The target was a DUF1244 domain-containing protein from Erythrobacteraceae: MSDTQDPLDMLPDDVAADAFRRLVRHLQHRHDAQNIDLMGLSGFCRNCLADWIRDAGYDGSKDQARELIHGMPMDEWKATRQTEATPEQLDRMKASVAKNA

The starting binder was a nanobody, numbered sequentially along its chain: QVQLVESGGGSVQAGGSLRLSCAASGYTLSDYSVGWFRQAPGKEREGVAALNDDLGYTYYADSVKGRFTVSLDNAKNTVYLQMNSLKPEDTALYYCAAMKGSYGEPLPVEEYAYWGQGTQVTVSA

Computed backbone of the complex, before any changes:
């Protein structure tokens, strides 16, 4: 019997949800990790996770989703955690995002 | 549906300043990556400046660095392009544009899906 089901789909929803919440809390703790650097390394960041929960059905606004993922209002995040991107960070992000297709 | 309306174009002598505005309706601009482009007669459309507030960057073409500044007023859902020290070479039809994705690349013209009608900037020698 052949079954081509993606093994990730076999992960129970409650296990996946608990792991996702752990991921988000970890990223909230690591406020030193800039979103532009996460983009440069892996092609996604906290803003992407906020978009993904909205794609999955969270009915809050963009700002509400971003607050949920960041653990604080976005105005506070931008004022207290986010730094201005350097040219090098921007170049790394541009190269990384090009690989997302 | 996103609608973008540029304003603030006009004629100015070299060395002068203009501020362009791009007002969005239908959707919130913070859901999009926003850029300014321009097209001179007989030339291809080129990227001028981009802003992504959620990643904390601004980007400028080399030809305008130090002279142009892009900014966003979230409360007014409006992006501005402040153009100082204008040169005749800056003469062009200026467009604002938006693409979906809060993490999009700056200024890849082919990826911008929504465009304004353009506002003319003419710089006399």
């Amino acid at each position: 019997m052949s079954d081509t089901q993606d093994p990730l789909d076999m992960l129970p929803d409650d296990v996946a949800a608990d792991a996702f919440r752990r991921l988000v809390r970890h990223l909230q703790h690591r406020h030193d990790a800039q979103n532009i650097d996460l983009m440069g390394l892996s092609g996604f960041c906290r803003n992407c996770l906020a978009d993904w929960i909205r794609d999955a059905g969270y009915d809050g606004s963009k700002d509400q989703a971003r607050e949920l993922i960041h653990g604080m209002p976005m105005d506070e995040w931008k004022a207290t955690r986010q730094t201005e991107a350097t040219p090098e960070q921007l170049d790394r992000m541009k190269a990384s995002v090009a690989k997302n297709a | 549906q996103v609608q973008l309306v540029e304003s603030g174009g006009g004629s100015v002598q070299a060395g002068g300043s203009l501020r362009l505005s791009c007002a969005a309706s239908g959707y919130t601009l913070s859901d999009y990556s926003v850029g300014w482009f321009r097209q001179a007669p007989g030339k291809e459309r080129e990227g001028v400046a981009a802003l992504n507030d959620d990643l904390g960057y601004t980007y400028y073409a080399d030809s305008v660095k130090g002279r142009f500044t892009v900014s966003l007023d979230n409360a007014k859902n409006t992006v501005y392009l402040q153009m100082n020290s204008l040169k005749p070479e800056d003469t062009a039809l200026y467009y604002c544009a938006a693409m979906k994705g809060s993490y999009g690349e700056p200024l890849p013209v082919e990826e911008y899906a929504y465009w304004g009608q353009g506002t003319q900037v003419t710089v006399s020698a």

All structures and binding changes here were predicted by a computational model, and none was measured.

## Mutant 1

Y57H, in the binder's CDR2, was predicted to weaken binding greatly. The tyrosine had rested against target L90 and M93, whereas the mutant could not be placed reliably. Histidine is smaller and more polar, and probably suited this hydrophobic surface less well. The starting design remained the parent.

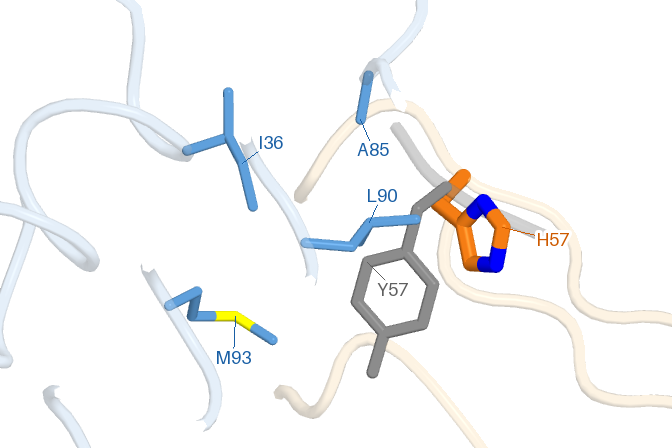
Y57H near target I36, A85, L90 and M93, with the old side chain gray, the new one orange and target residues blue. Throughout, dashed lines are the polar contacts of just the one model drawn; the discussion ignores those that don't recur across predictions.

## Mutant 2

With D31S/D53R/Y57V, computed binding went down, and the edits were dropped. Binder D31 in CDR1 and D53 in CDR2 had formed salt bridges with target K62 and K78, respectively. The mutant's pose was uncertain, so lost charge pairing, repulsion from K78 and the missing ring at position 57 were all possible causes.

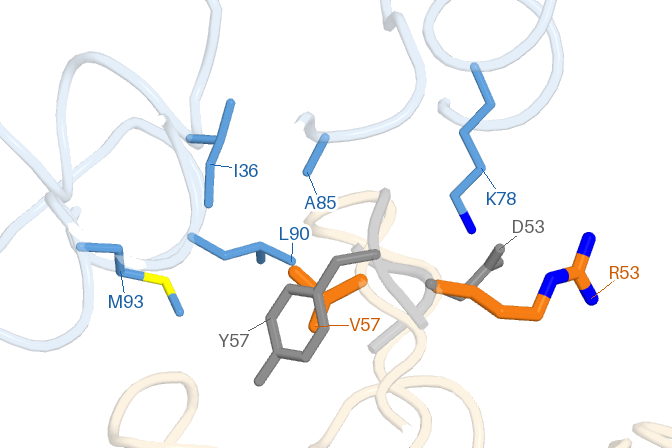
Y57V and D53R with target I36, K78, A85, L90 and M93.

## Mutant 3

L55P was predicted to be very harmful and was discarded. This CDR2 leucine had nestled against N35, I36 and M39 on a target helix. No dependable pose emerged, but proline has less reach and constrains the backbone, so it may have spoiled both the packing and the loop's shape.

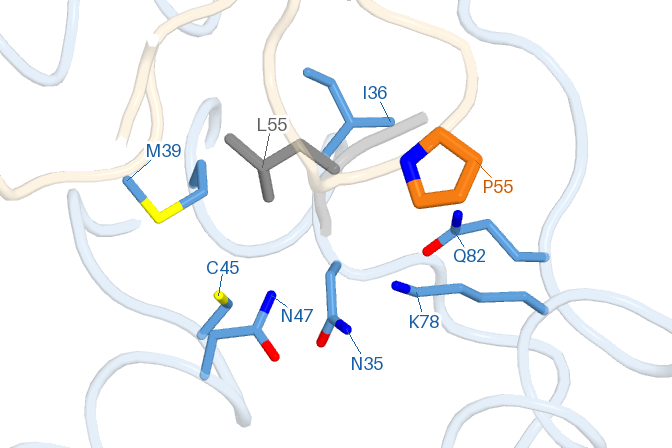
L55P, laid onto the parent's pose, with target N35, I36, M39, C45, N47, K78 and Q82.

## Mutant 4

D31Y/L55I/Y59G lowered computed binding, again leaving the pose uncertain and the parent unchanged. Isoleucine moved the branch point of the side chain beside target I36, while glycine removed a CDR2 ring that had touched target L90. This mutant alone could not separate those effects from the loss of the D31 salt bridge.

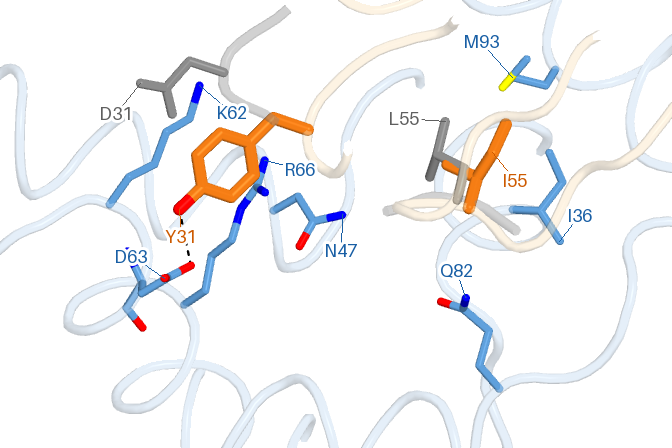
L55I and D31Y with target I36, N47, K62, D63, R66, Q82 and M93.

## Mutant 5

D31Y alone was predicted to strengthen binding, and this mutant became the parent. The aspartate had paired with target K62. The tyrosine lay across target K62, D63 and R66 and hydrogen-bonded to D63, while binder Y32 gained a hydrogen bond to K62.

Charged side chains have hydrocarbon stems that a ring can cover, and that broader contact apparently outweighed the salt bridge. The result also pointed to L55I, Y59G or both as the problem in mutant 4.

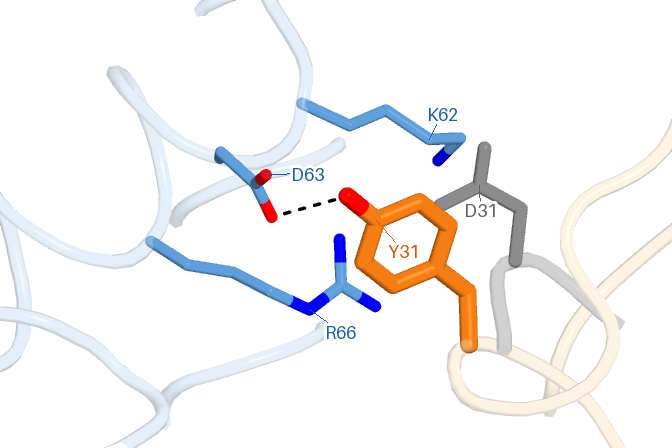
D31Y with target K62, D63 and R66, the old binder laid onto the new pose.

## Mutant 6

S30E, in CDR1, left computed binding about the same and was not kept. Serine had only grazed target K78. Glutamate formed a salt bridge with it but also approached the negative target D75, and binder Y32 lost its bond to K62. The gains and costs may have cancelled.

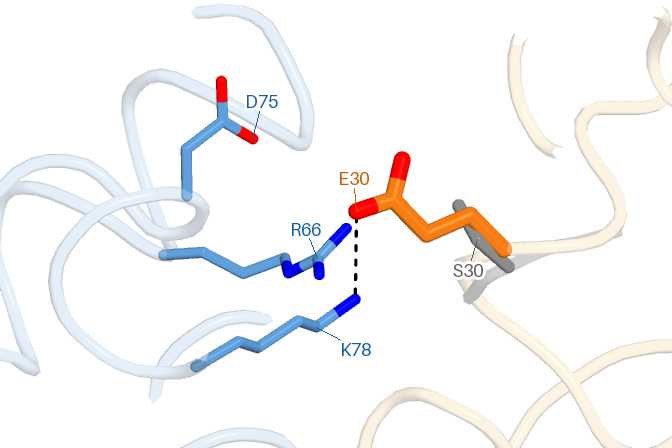
S30E with target R66, D75 and K78.

## Mutant 7

Computed binding went up with S102N, in CDR3, and the edit was carried forward. Serine had brushed target D51, and asparagine made no lasting contact, so direct interactions did not explain the gain. The effect may have been indirect: binder Y32 now hydrogen-bonded to target D51 and binder Y57 reached target I36, although some other contacts faded.

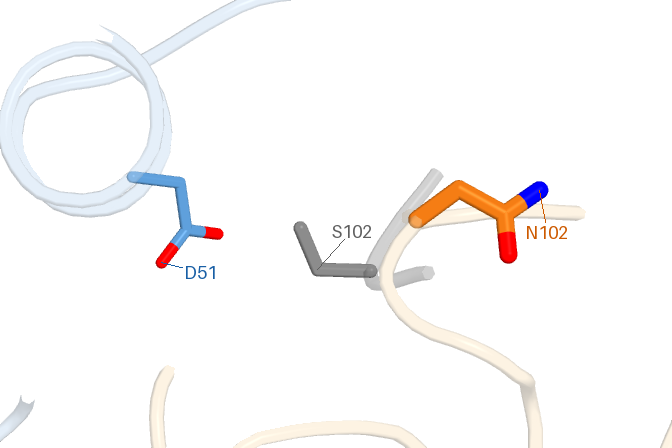
S102N with target D51.

## Mutant 8

D53T/D54Q/Y103F sent computed binding sharply down and was set aside. Both CDR2 aspartates had paired with target K78, and D54 also with R66. In CDR3, Y103 had hydrogen-bonded to target R66. Removing these polar links together may have been too much, but with no reliable pose the cause stayed open.

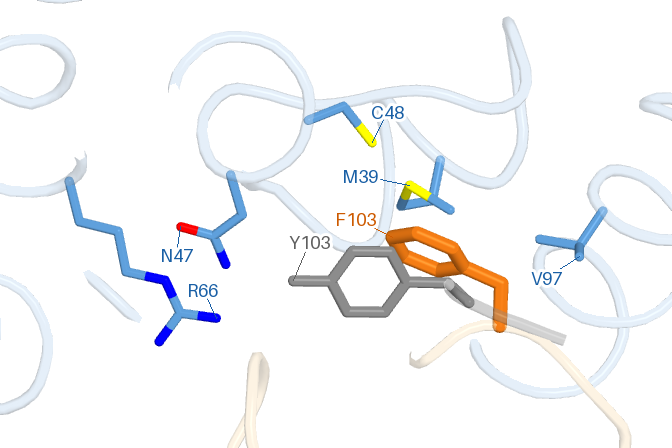
Y103F with target M39, N47, C48, R66 and V97.

## Mutant 9

Y59E was predicted to be harmless, with no clear benefit, so the parent stayed. Like tyrosine, glutamate touched target L90 and K94, and a salt bridge replaced the hydrogen bond to K94. Binder Y57 lost contact with target I36. Position 59 apparently did not need a ring.

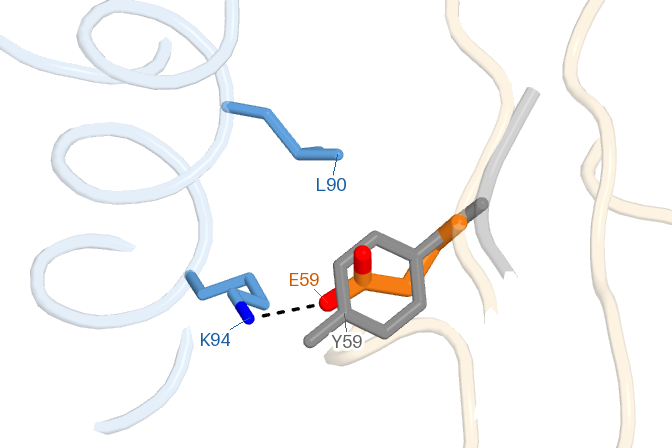
Y59E with target L90 and K94.

## Mutant 10

D54A/G56N/Y59E was predicted to be helpful, and all three edits entered the parent. Alanine gave up the salt bridges to target R66 and K78 but kept a backbone hydrogen bond to N47. Asparagine preserved glycine's backbone bond to target A85, and added contact along the Q82, T83 and E84 loop and a hydrogen bond to the T83 backbone. E59 again paired with target K94.

Since Y59E alone had changed little, the gain probably involved position 54, position 56 or both.

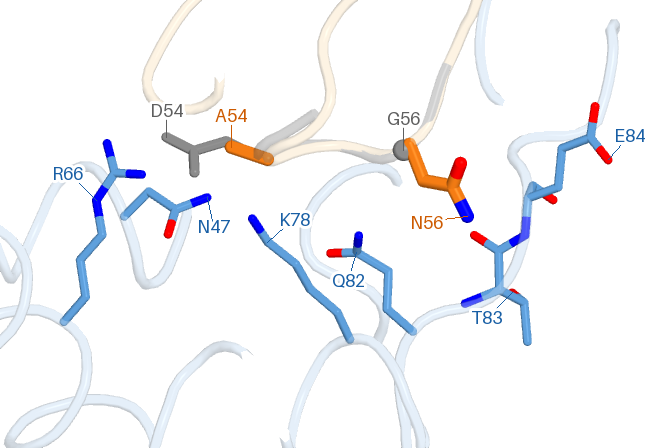
D54A and G56N with target N47, R66, K78, Q82, T83 and E84.

## Mutant 11

Y103F/P108R/E111D, all in CDR3, raised computed binding and gave the next parent. Phenylalanine lost the hydrogen bond to target R66 and the contact with N47, stayed against M39 and C48, and reached N100. Binder N102 now touched target C48 and hydrogen-bonded to D51.

Positions 108 and 111 had no persistent target contact before or after. A less polar ring suiting the sulfur-containing M39 and C48 was therefore a plausible explanation, though Y103F was never tested alone.

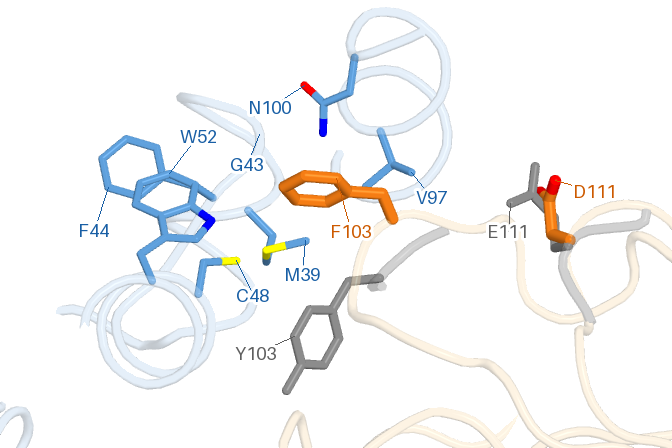
Y103F and E111D with target M39, G43, F44, C48, W52, V97 and N100.

## Mutant 12

Y32K/Y57V/E59W was predicted to weaken binding severely and was not adopted. Binder Y32 had hydrogen-bonded to target D51 and K62, Y57 had covered I36, L90 and M93, and E59 had paired with K94. The model could not settle on a pose. No single edit could be blamed, although every mutant lacking Y57 had so far lowered computed binding.

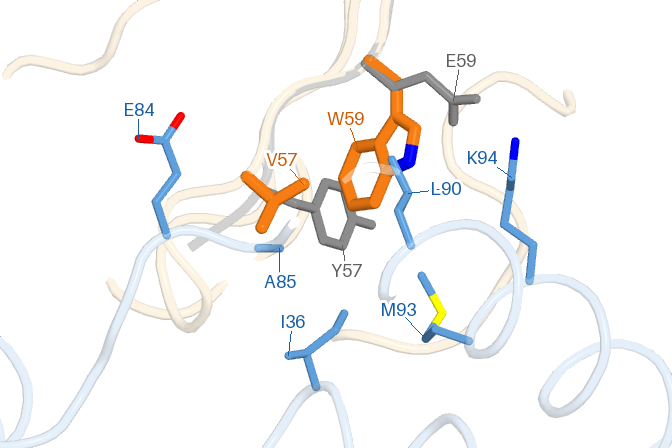
Y57V and E59W, laid onto the parent's pose, with target I36, E84, A85, L90, M93 and K94.

## Mutant 13

Computed binding hardly moved with S30E/D53Q/A54N, and the parent was retained. Q53 lost the salt bridge to target K78 but kept its backbone bond to Q82. E30 paired with K78 instead, while sitting near the like charges of target D63 and D75. N54 bonded to target N47 and K78, which may have helped offset the losses.

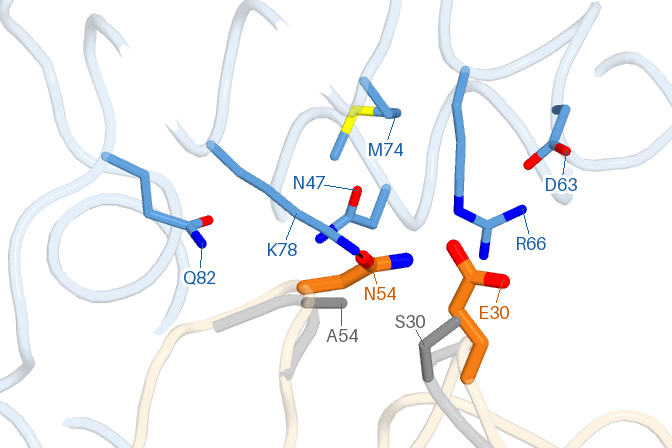
A54N and S30E with target N47, D63, R66, M74, K78 and Q82.

## Mutant 14

D53Q/N56R/F103S was predicted to be harmful and went no further. Q53 again lost the salt bridge to target K78. R56 still followed the target loop, bonding to the backbone of Q82 instead of T83. Serine no longer covered target M39 and C48, and binder N102 lost its bond to D51. The missing ring was a likely cost, but it was not isolated.

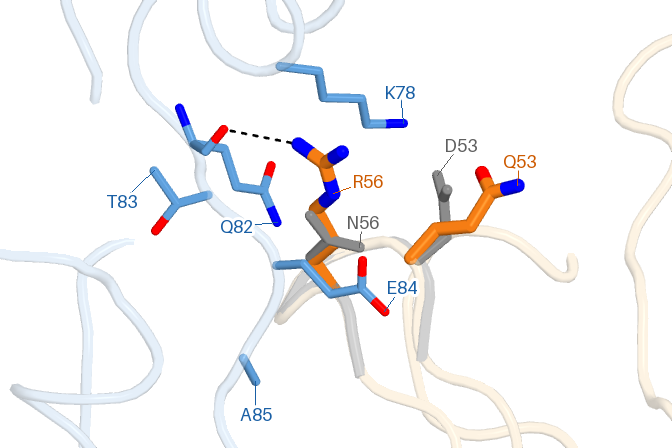
N56R and D53Q with target K78, Q82, T83, E84 and A85.

## Mutant 15

With N56R/E59K/N102H, computed binding fell steeply, so the parent stood. R56 gained a salt bridge to target E84, but K59 replaced the partner of target K94 with a like charge. H102 touched target N47 and C48 without bonding to D51. The new salt bridge evidently did not compensate for the combined changes.

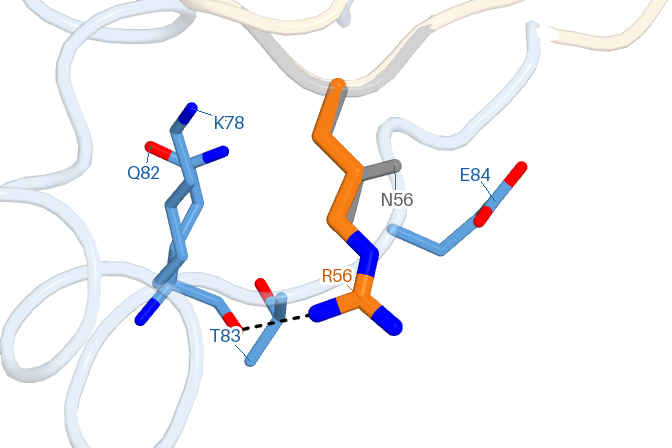
N56R with target K78, Q82, T83 and E84.

## Mutant 16

Y31D/N56G/F103Y, restoring three starting residues, was predicted to weaken binding and was not kept. D31 formed a salt bridge with target R66 but sat near the negative D63. G56 retained only the backbone bond to target A85. Y103 touched only target C48, and binder N102 lost its contacts with C48 and D51. The result supported the parent's three residues as a group.

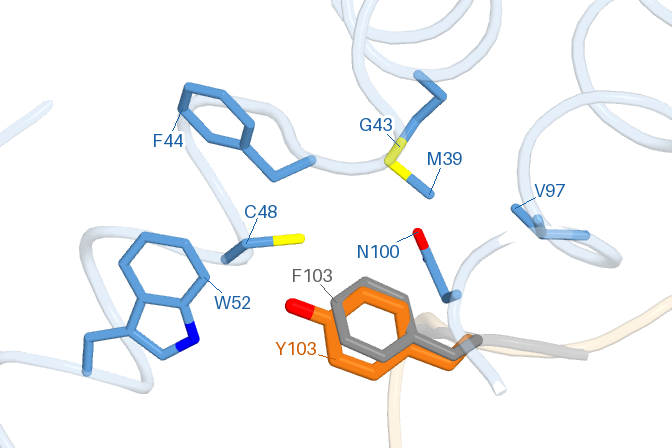
F103Y with target M39, G43, F44, C48, W52, V97 and N100.

## The overall best design

Mutant 11 was the best, with a confidently modelled interface and far stronger predicted binding than the start. It carried D31Y/D54A/G56N/Y59E/S102N/Y103F/P108R/E111D.

Its sequence was: QVQLVESGGGSVQAGGSLRLSCAASGYTLSYYSVGWFRQAPGKEREGVAALNDALNYTEYADSVKGRFTVSLDNAKNTVYLQMNSLKPEDTALYYCAAMKGNFGEPLRVEDYAYWGQGTQVTVSA

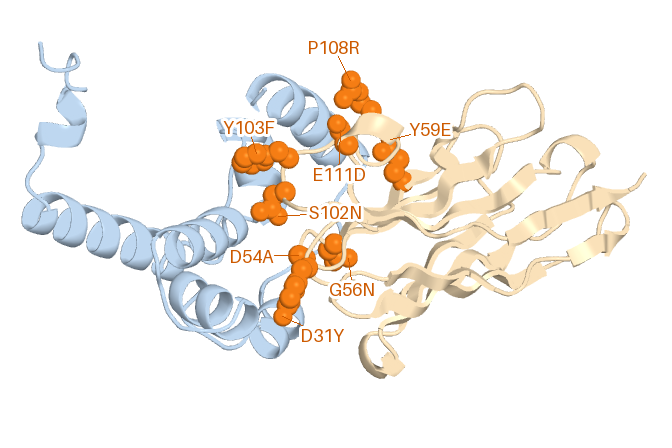
The final complex, with the target pale blue, the binder pale orange and side chains that differ from the start shown as orange spheres.

## What this target wants from a binder

The predictions favored hydrophobic cover on the target's helices: binder L55 against N35, I36 and M39, Y57 against I36, L90 and M93, and F103 against M39 and C48. Binder P106 also lay against target M93 and K94, though it was never varied.

At the polar surfaces, they favored tyrosine at binder position 31, spanning target K62, D63 and R66, and asparagine at 102, near target D51. The best design also used Y32 to bond to target D51 and K62, N56 to follow the target loop from Q82 to A85, and D53 to pair with target K78. Position 59 accepted tyrosine or glutamate beside target K94, and position 54 did not need a charge.

The predictions argued against histidine at binder position 57 and proline at 55. Less certainly, because these came with other edits, they disfavored valine at 57, serine at 103, arginine at 56 and positive charges facing target K78 or K94. An added salt bridge was not enough by itself to raise computed binding.